# Fitting a helical minibinder to a GntR regulator

How do you cover a protein surface where oily side chains lie among charged ones? Burying the oily groups is generally favorable, but a charge that loses its water needs a polar partner in return. That is the problem posed by this site on a DNA-binding GntR family transcriptional regulator from Alphaproteobacteria.

Target sequence: MAGDAIADLFVDRILEGLNAPGSRLTEREIASVAGCTHARAREALHHLEKAGAVRMFRHRGAVVLSAEDAPPQEIEAVWARLLSLLETLAGERLSASNSDLDARARFAAETAQLDRLGALAGDLKLTVLLKRLALHRAIVSVSA

Starting binder, two helices and a connecting loop in 79 residues: DDALRRAKDAADDEYDEIMAALYYFINYQYLYYYYYDDEEAYEEARKEARENFAEMRRLADKARDKVKKALEEERRRRR

Here is the predicted structure of the unmutated complex.
Amino acid sequence: MAGDAIADLFVDRILEGLNAPGSRLTEREIASVAGCTHARAREALHHLEKAGAVRMFRHRGAVVLSAEDAPPQEIEAVWARLLSLLETLAGERLSASNSDLDARARFAAETAQLDRLGALAGDLKLTVLLKRLALHRAIVSVSA
Amino acid sequence: DDALRRAKDAADDEYDEIMAALYYFINYQYLYYYYYDDEEAYEEARKEARENFAEMRRLADKARDKVKKALEEERRRRR
């Protein structure tokens, strides 16, 4: 299994509550859960960092994102403004998600819409930033 | 007319709000690493934030111009 696919597995685990916000995530755990080499587990950690699911620290290793990383109301304010920017450039609005979806499914649906809006706007970097914010919001929404 | 002027002012206000949000987001992206005394992560995050700010500023300008152009086209069609 490629490192990016392993990273996607762990995003799902985080959104399902199996890896708690603020907890450490080690190469050993990734290798054990995914049944992969330590080299693959390291690749997966880099993908998780790029996605914004973990923060890497020299002395603490990888730590799952949590509400303590930023005040939630400030994240929502930034989200609203950057989303408005993308919608203006794309000429289309983000549709509300089905309220019956769990956090994982809501995140998947939201990121698919962001990719579509990004394609309409002709922008990759803003889309990447919004997807990182979407993941932050999704992780914080999981009850601790 | 006053309606057109107000609509253009709103586009400028939205630009200002976007820039404020970007400034805030950038500061929050790397202050966390600073407080955890991880200098290498801090410097890398700070560099990425500066690059992202420059690109997002260009996009905010583009969006503002797009809105103002659309407002001018609407005025022209009313003639």
């Amino acid at each position: 299994m490629a490192g990016d696919a392993i990273a996607d597995l762990f995003v799902d685990r985080i959104l399902e509550g199996l890896n708690a916000p603020g907890s450490r995530l080690t190469e050993r755990e990734i290798a054990s859960v995914a049944g992969c080499t330590h080299a693959r587990a390291r690749e997966a950690l880099h993908h998780l960092e790029k996605a914004g699911a973990v923060r890497m620290f020299r002395h603490r290793g990888a730590v799952v994102l949590s509400a303590e990383d930023a005040p939630p109301q400030e994240i929502e304010a930034v989200w609203a403004r950057l989303l408005s920017l993308l919608e203006t450039l794309a000429g289309e609005r983000l549709s509300a998600s089905n309220s019956d979806l769990d956090a994982r499914a809501r995140f998947a649906a939201e990121t698919a819409q962001l990719d579509r809006l990004g394609a309409l706007a002709g922008d990759l970097k803003l889309t990447v930033l919004l997807k990182r914010l979407a993941l932050h919001r999704a992780i914080v929404s999981v009850s601790a | 007319d006053d309606a057109l002027r107000r609509a253009k002012d709103a586009a400028d206000d939205e630009y200002d709000e976007i820039m404020a949000a970007l400034y805030y987001f950038i500061n929050y992206q790397y202050l966390y690493y600073y407080y955890y005394d991880d200098e290498e992560a801090y410097e890398e995050a700070r560099k990425e934030a500066r690059e992202n700010f420059a690109e997002m500023r260009r996009l905010a300008d583009k969006a503002r111009d797009k809105v103002k152009k659309a407002l001018e086209e609407e005025r022209r069609r009313r003639r």

Every structure and binding effect described here is computed rather than measured. Each design edits the best binder so far, called the reference, and is compared with it. Edited residues always belong to the binder, and their partners are marked as the target's.

## The leucine patch and the central hydrophobic surface

Problem 1: On helix 2, Leu59, Lys62 and Ala63 all touch target Leu89, and Leu59 also reaches target Asp123 and Leu126. What happens with serine in place of Leu59, methionine in place of Lys62 and aspartate in place of Ala63?

Solution: The design ranks far worse, with no reliable binding pose. Serine and aspartate probably suit this oily patch poorly.

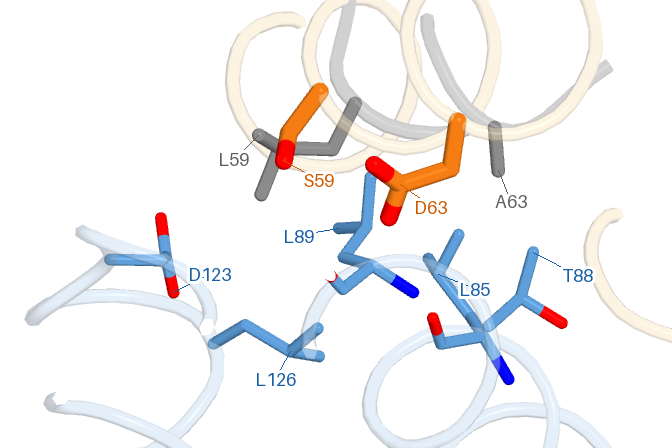
Serine in place of Leu59 and aspartate in place of Ala63, overlaid on the earlier pose, with old side chains gray, new ones orange and target residues, including Leu89 and Leu126, blue. The close-ups each come from a single predicted structure, whose polar contacts are dashed; the text goes by what most predictions agree on, which may be fewer bonds.

Problem 2: Phe25 on helix 1 rests against target Val78, Leu129 and Leu133, while Asn52 on helix 2 touches target Leu129. How do tyrosine in place of Phe25 and aspartate in place of Asn52 fare?

Solution: The modelled interface improves, and this becomes the reference. Tyr25 keeps the same partners, and Asp52 forms a salt bridge, a pairing of opposite charges, with target Lys125. That bridge is a plausible contributor, though neither edit is tested alone.

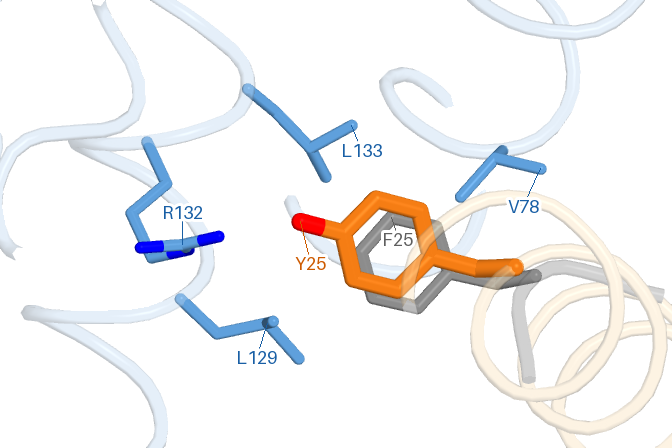
Tyrosine in place of Phe25, beside target Val78, Leu129, Arg132 and Leu133.

Problem 3: Tyr36, at the end of helix 1, lies against target Phe57, and Asp52 pairs with target Lys125. What about isoleucine in place of Tyr36 and valine in place of Asp52?

Solution: This is expected to be a weaker binder. Ile36 still meets target Phe57, but Val52 only grazes target Leu129. Losing the Asp52 salt bridge, along with another from binder Glu14 to target Arg81, may be the cost.

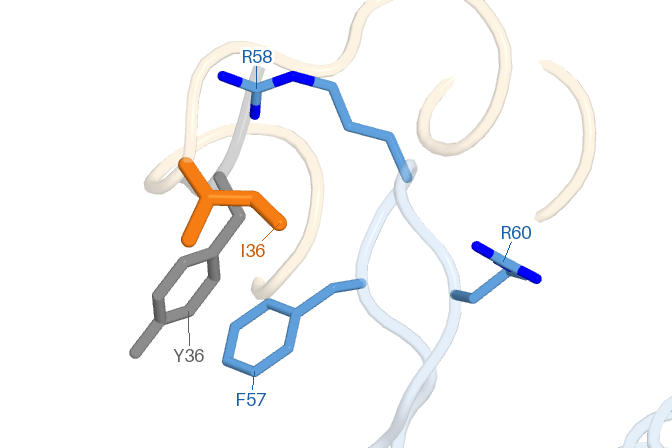
Isoleucine in place of Tyr36, near target Phe57, Arg58 and Arg60.

## The target's strands and neighboring helices

Problem 4: Tyr25 sits on the central hydrophobic surface, Tyr32 touches target Arg55, and Lys66 hydrogen-bonds to the backbone of target Thr88 and Leu89. What follows from phenylalanine in place of both Tyr25 and Tyr32, with arginine in place of Lys66?

Solution: The design underperforms in silico. Phe25 keeps its partners, but Phe32 has no lasting contact and Arg66 bonds only to target Leu89. The damage may therefore lie at the edges of the interface.

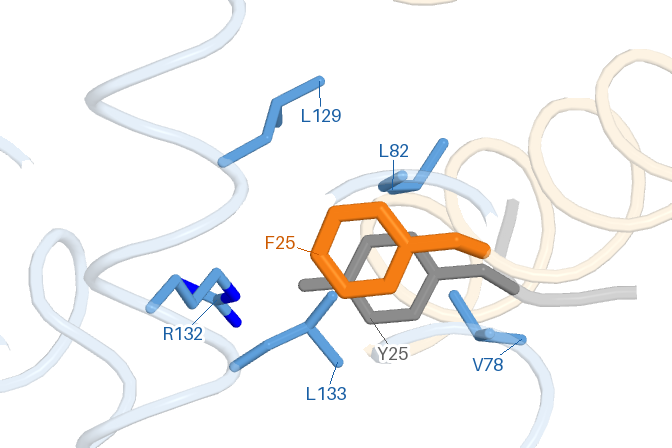
Phenylalanine in place of Tyr25, among target Val78, Leu129 and Leu133.

Problem 5: Glu17 on helix 1 forms a salt bridge with target Arg81, and Tyr36 touches target Phe57. What do glycine in place of Glu17 and threonine in place of Tyr36 do?

Solution: The modelled interface deteriorates. Gly17 hardly reaches target Arg81, Thr36 brushes target Met56, and binder Tyr33 loses its hydrogen bond to target Glu49. A new salt bridge from binder Asp37 to target Arg58 apparently cannot compensate.

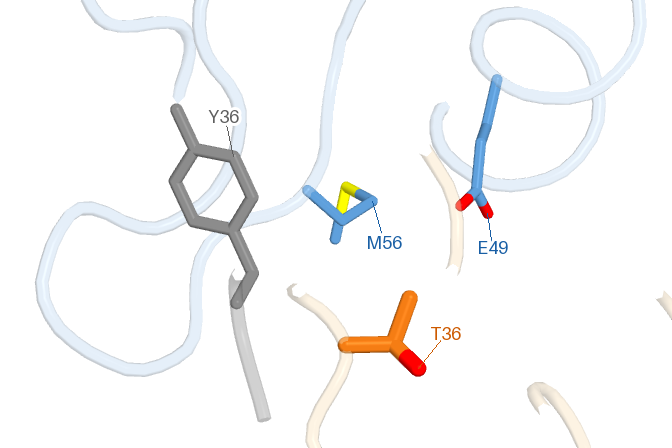
Threonine in place of Tyr36, near target Glu49 and Met56, with the old binder overlaid on the new pose.

Problem 6: Tyr32 leans on target Arg55, and Leu59 on target Leu89 and Leu126. How does phenylalanine in place of both Tyr32 and Leu59 work out?

Solution: It ranks far worse and yields no dependable complex. A rigid ring at position 59 may crowd the target's leucines, although the lost hydroxyl at 32 could also matter.

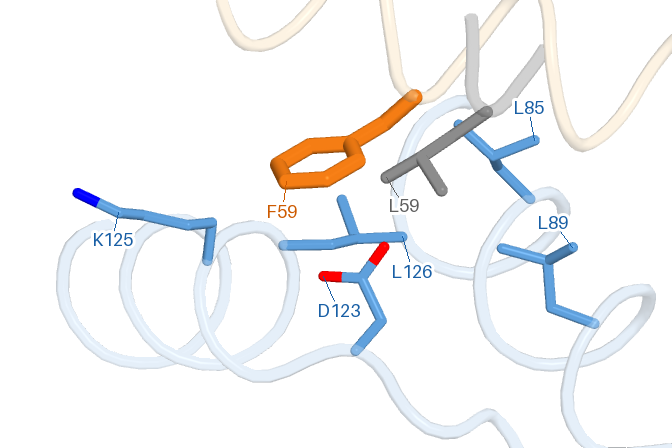
Phenylalanine in place of Leu59, beside target Leu85, Leu89 and Leu126.

## The middle of both binder helices

Problem 7: Tyr25 contacts target Val78, Leu129 and Leu133, while Gln29, a turn along, has no consistent partner. What comes of phenylalanine in place of Tyr25 and aspartate in place of Gln29?

Solution: A much weaker binder is expected, and its placement is uncertain. Other designs dock with Phe25, so suspicion falls on Asp29, a short, charged residue that tends to destabilize the middle of a helix.

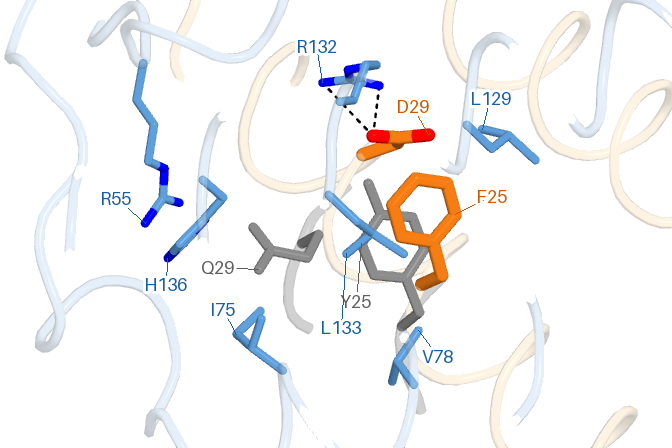
Phenylalanine in place of Tyr25 and aspartate in place of Gln29, near target Arg55, Val78 and Arg132.

Problem 8: Ala21 fits against target Val78 and Arg81, Tyr28 against target Asp69 and Ala70, and Glu55 against target Lys125, near the like charge of target Asp123. What about proline in place of Ala21, phenylalanine in place of Tyr28 and arginine in place of Glu55?

Solution: The design underperforms badly in silico, with no trustworthy pose. Proline interrupts a helix's backbone hydrogen bonds, making it the likeliest cause among the three.

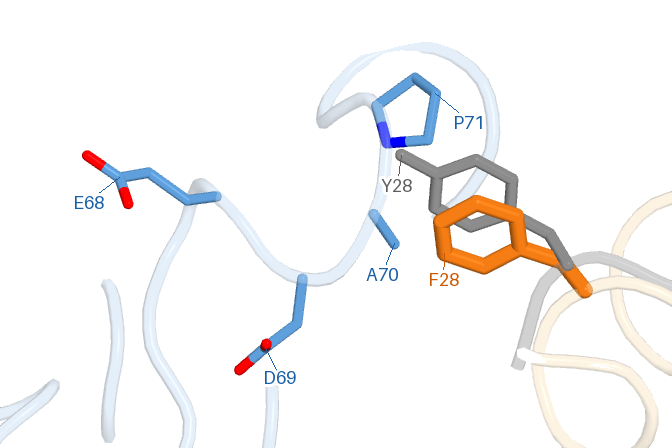
Phenylalanine in place of Tyr28, beside target Asp69, Ala70 and Pro71.

Problem 9: Asp52 pairs with target Lys125, Met56 touches target Lys125 and Leu126, and Lys66 bonds to the target's backbone. What happens with glutamate in place of Asp52, leucine in place of Met56 and glutamate in place of Lys66?

Solution: The result ranks far worse, and no convincing complex emerges. Glutamate cannot donate lysine's hydrogen bonds, which offers one explanation, but the reshaped side chains at 52 and 56 may contribute.

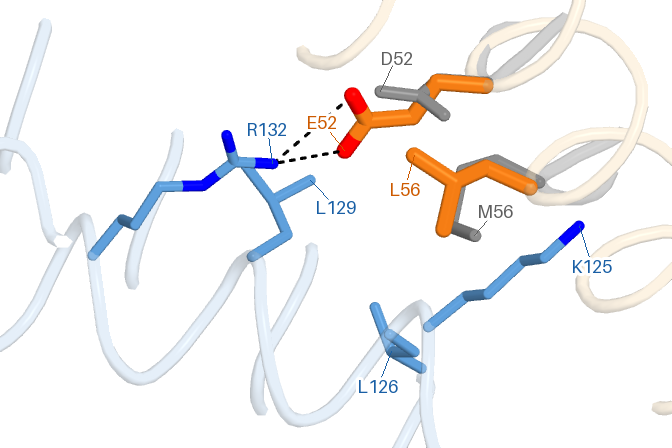
Leucine in place of Met56 and glutamate in place of Asp52, near target Lys125, Leu126 and Leu129.

Problem 10: Tyr28 lies on target Asp69 and Ala70 and hydrogen-bonds to the former's backbone, while Arg50 and Leu71 on helix 2 have no regular target partner. How do leucine in place of Tyr28, glutamate in place of Arg50 and alanine in place of Leu71 fare?

Solution: The design outperforms the reference in silico, and all three edits are carried forward. Leu28 only skims target Asp69, Ala70 and Ile75, the other two stay out of contact, and binder Glu14 loses a hydrogen bond to target Ser84. The contacts do not explain the gain.

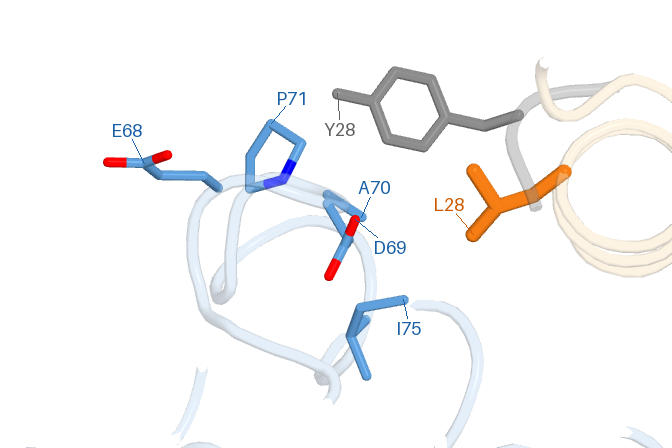
Leucine in place of Tyr28, beside target Asp69, Ala70 and Ile75.

## Across the target's helical face

Problem 11: Glu14 pairs with target Arg81, loop residue Asp37 grazes target Arg58, and Ala63 nestles against target Thr88 and Leu89. What follows from proline in place of Glu14, glutamate in place of Asp37 and valine in place of Ala63?

Solution: Predicted binding is much weaker, with the pose unresolved. Proline removes a charge and may distort helix 1, while branched valine may fit poorly where alanine sits.

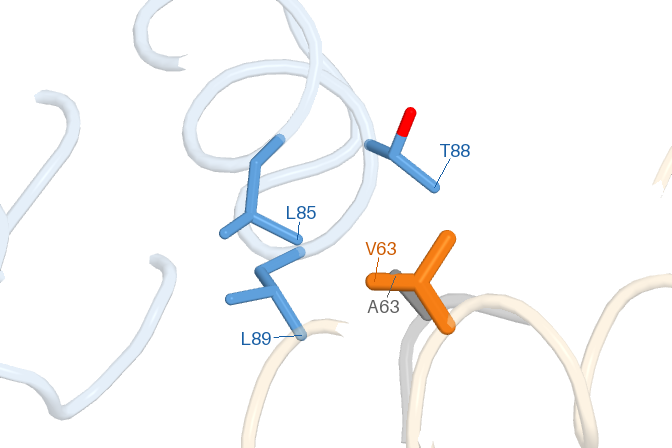
Valine in place of Ala63, beside target Leu85, Thr88 and Leu89.

Problem 12: Tyr25 covers target Val78, Leu129 and Leu133, and Tyr33 has no stable contact in this reference. What do arginine in place of Tyr25 and glutamine in place of Tyr33 do?

Solution: The design ranks far worse and cannot be placed reliably. Trading an aromatic ring for a charge among hydrophobic residues is the probable reason.

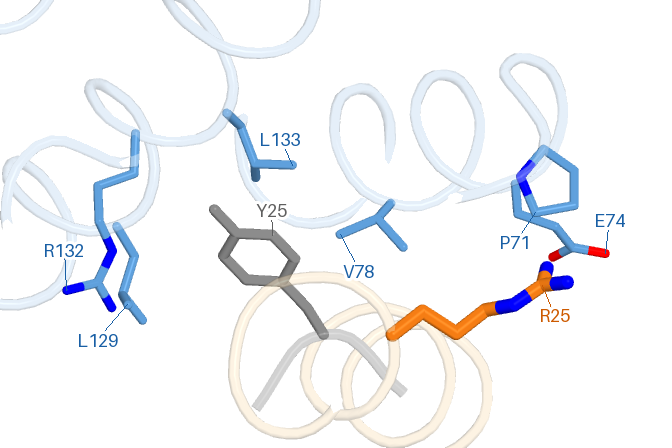
Arginine in place of Tyr25, overlaid on the earlier pose near target Val78, Leu129 and Leu133.

Problem 13: Tyr35 has no persistent partner, Met56 spans target Lys125, Leu126 and Leu129, and Ala63 meets target Thr88 and Leu89. What about tryptophan in place of Tyr35, leucine in place of Met56 and methionine in place of Ala63?

Solution: The modelled interface deteriorates. Trp35 finds no partner, Leu56 misses target Leu129, and Met63 exchanges target Leu89 for Leu85. Helix 2 may sit less snugly as a result.

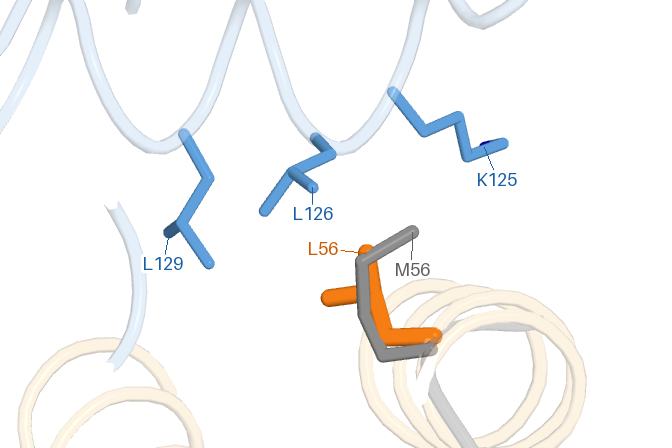
Leucine in place of Met56, beside target Lys125, Leu126 and Leu129.

## Along helix 1, from target Arg81 to the strands

Problem 14: Glu17 still pairs with target Arg81, but Tyr36 now lacks a consistent contact. How do glycine in place of Glu17 and threonine in place of Tyr36 fare on this reference?

Solution: The design ranks about the same, so the reference stays. Both new residues make only glancing contact, while binder Glu14 regains its bond to target Ser84 and binder Tyr33 meets target Glu49. These edits may cost less than in design 5 because Tyr36 has no packing left to lose.

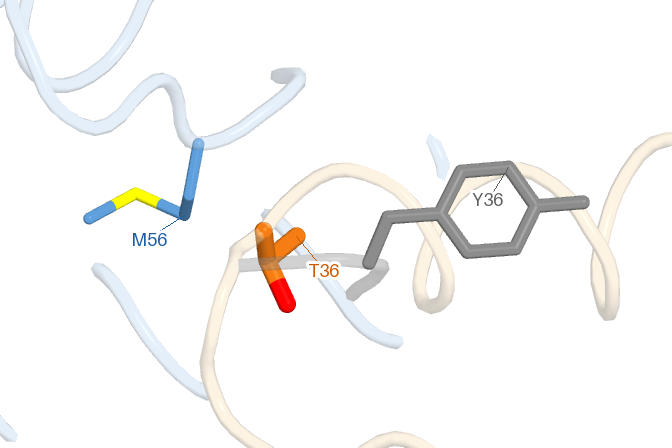
Threonine in place of Tyr36, near target Met56.

Problem 15: Leu22 rests on target Leu82, and Tyr36 remains without a regular partner. What happens with alanine in place of Leu22 and threonine in place of Tyr36?

Solution: This is expected to be a stronger binder, and it becomes the reference. Ala22 scarcely reaches target Leu82, and Thr36 brushes target Met56 and Arg58. Smaller side chains might let the helices settle more comfortably, but the contacts give no clear explanation.

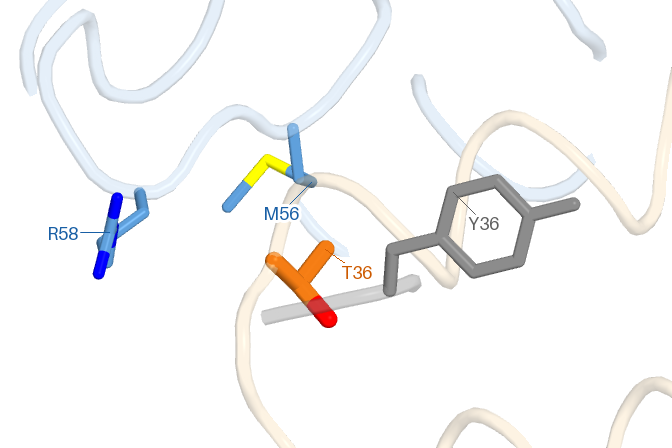
Threonine in place of Tyr36, near target Met56 and Arg58, with the old binder overlaid on the new pose.

Problem 16: Glu17 pairs with target Arg81, Tyr33 now hydrogen-bonds to target Glu49, and Asp65 has no lasting contact. What comes of glycine in place of Glu17, lysine in place of Tyr33 and glutamate in place of Asp65?

Solution: Predicted binding is essentially unchanged, and the edits are dropped. Lys33 forms a salt bridge with target Glu49, perhaps a fair substitute for the hydrogen bond, while Gly17 gives up its bridge.

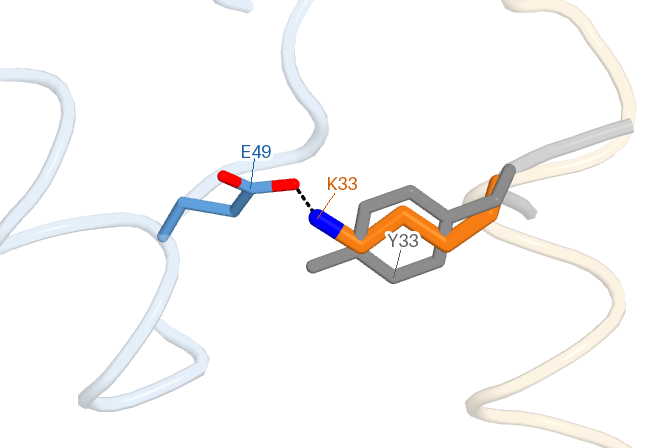
Lysine in place of Tyr33, beside target Glu49.

Problem 17: Glu17 meets target Arg81, Tyr32 touches target Arg55 and bonds to the backbone of target Asp69, and Met56 lies on target Leu126 and Leu129. What about glycine in place of Glu17, with leucine in place of both Tyr32 and Met56?

Solution: The design performs on a par with the reference in silico and is not kept. Leu32 still touches target Arg55, and Leu56 retains both partners. Preserved packing may be enough here, despite the lost polar bonds.

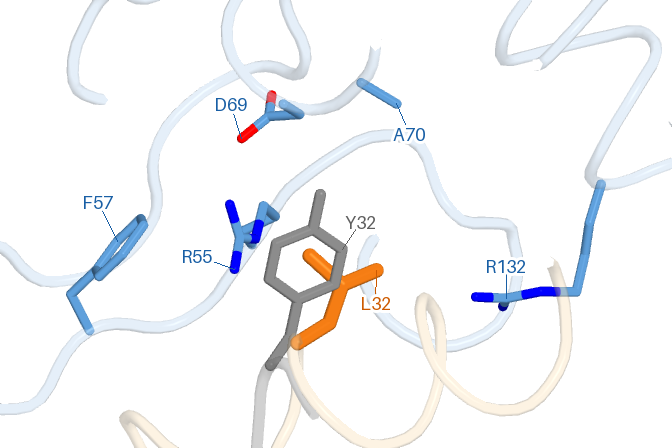
Leucine in place of Tyr32, near target Arg55, Phe57 and Asp69.

Problem 18: Glu17 pairs with target Arg81, while Asp61 on helix 2 has no regular partner. What do glycine in place of Glu17 and glutamate in place of Asp61 do?

Solution: The ranking hardly moves, and the reference stands. Gly17 only grazes target Arg81, and Glu61 gains no contact. The Glu17 salt bridge seems to add little, perhaps because binder Glu14 pairs with the same arginine.

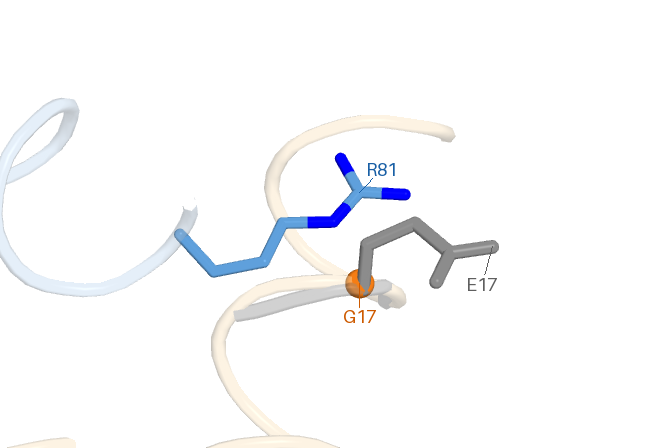
Glycine in place of Glu17, beside target Arg81.

## The whole interface

Design 15 is the best overall and ranks far better than the start. It carries Ala22, Tyr25, Leu28, Thr36, Glu50, Asp52 and Ala71.

Final sequence: DDALRRAKDAADDEYDEIMAAAYYYINLQYLYYYYTDDEEAYEEARKEAEEDFAEMRRLADKARDKVKKAAEEERRRRR

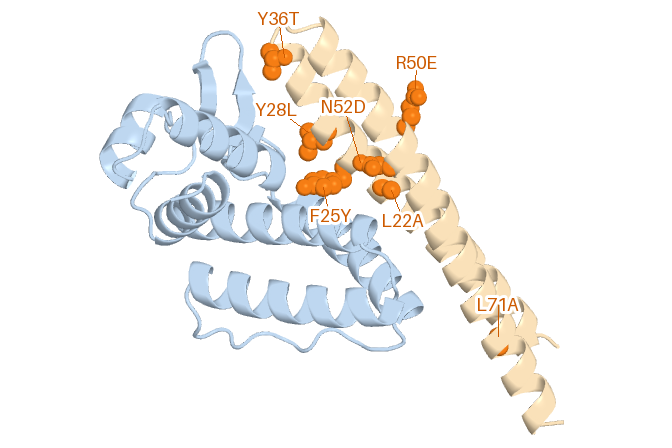
The final complex, with the target pale blue, the binder pale orange and side chains that differ from the start as orange spheres.

The predictions favor a hydrophobic face shared by both helices. On helix 1, Ile18 covers target Leu85, small Ala21 meets target Val78, and an aromatic ring at 25 lies on target Ile75, Val78 and Leu133. On helix 2, methionine at 56 (or leucine, in one design), leucine at 59 and alanine at 63 cover target Leu89, Leu126 and Leu129.

Around that face, the favored design matches polar groups: Glu14 with target Arg81, Gln29 with target Arg55 and Arg132, Asp52 with target Lys125, and Lys66 with the backbone of target Thr88. Position 17 appears forgiving in the later references, and positions 22, 28 and 36 accept smaller side chains.

With the caution that every edit is tested alongside others, the predictions argue against proline within helix 1, a charge at 25, aspartate at 29, serine or phenylalanine at 59, and larger residues at 63.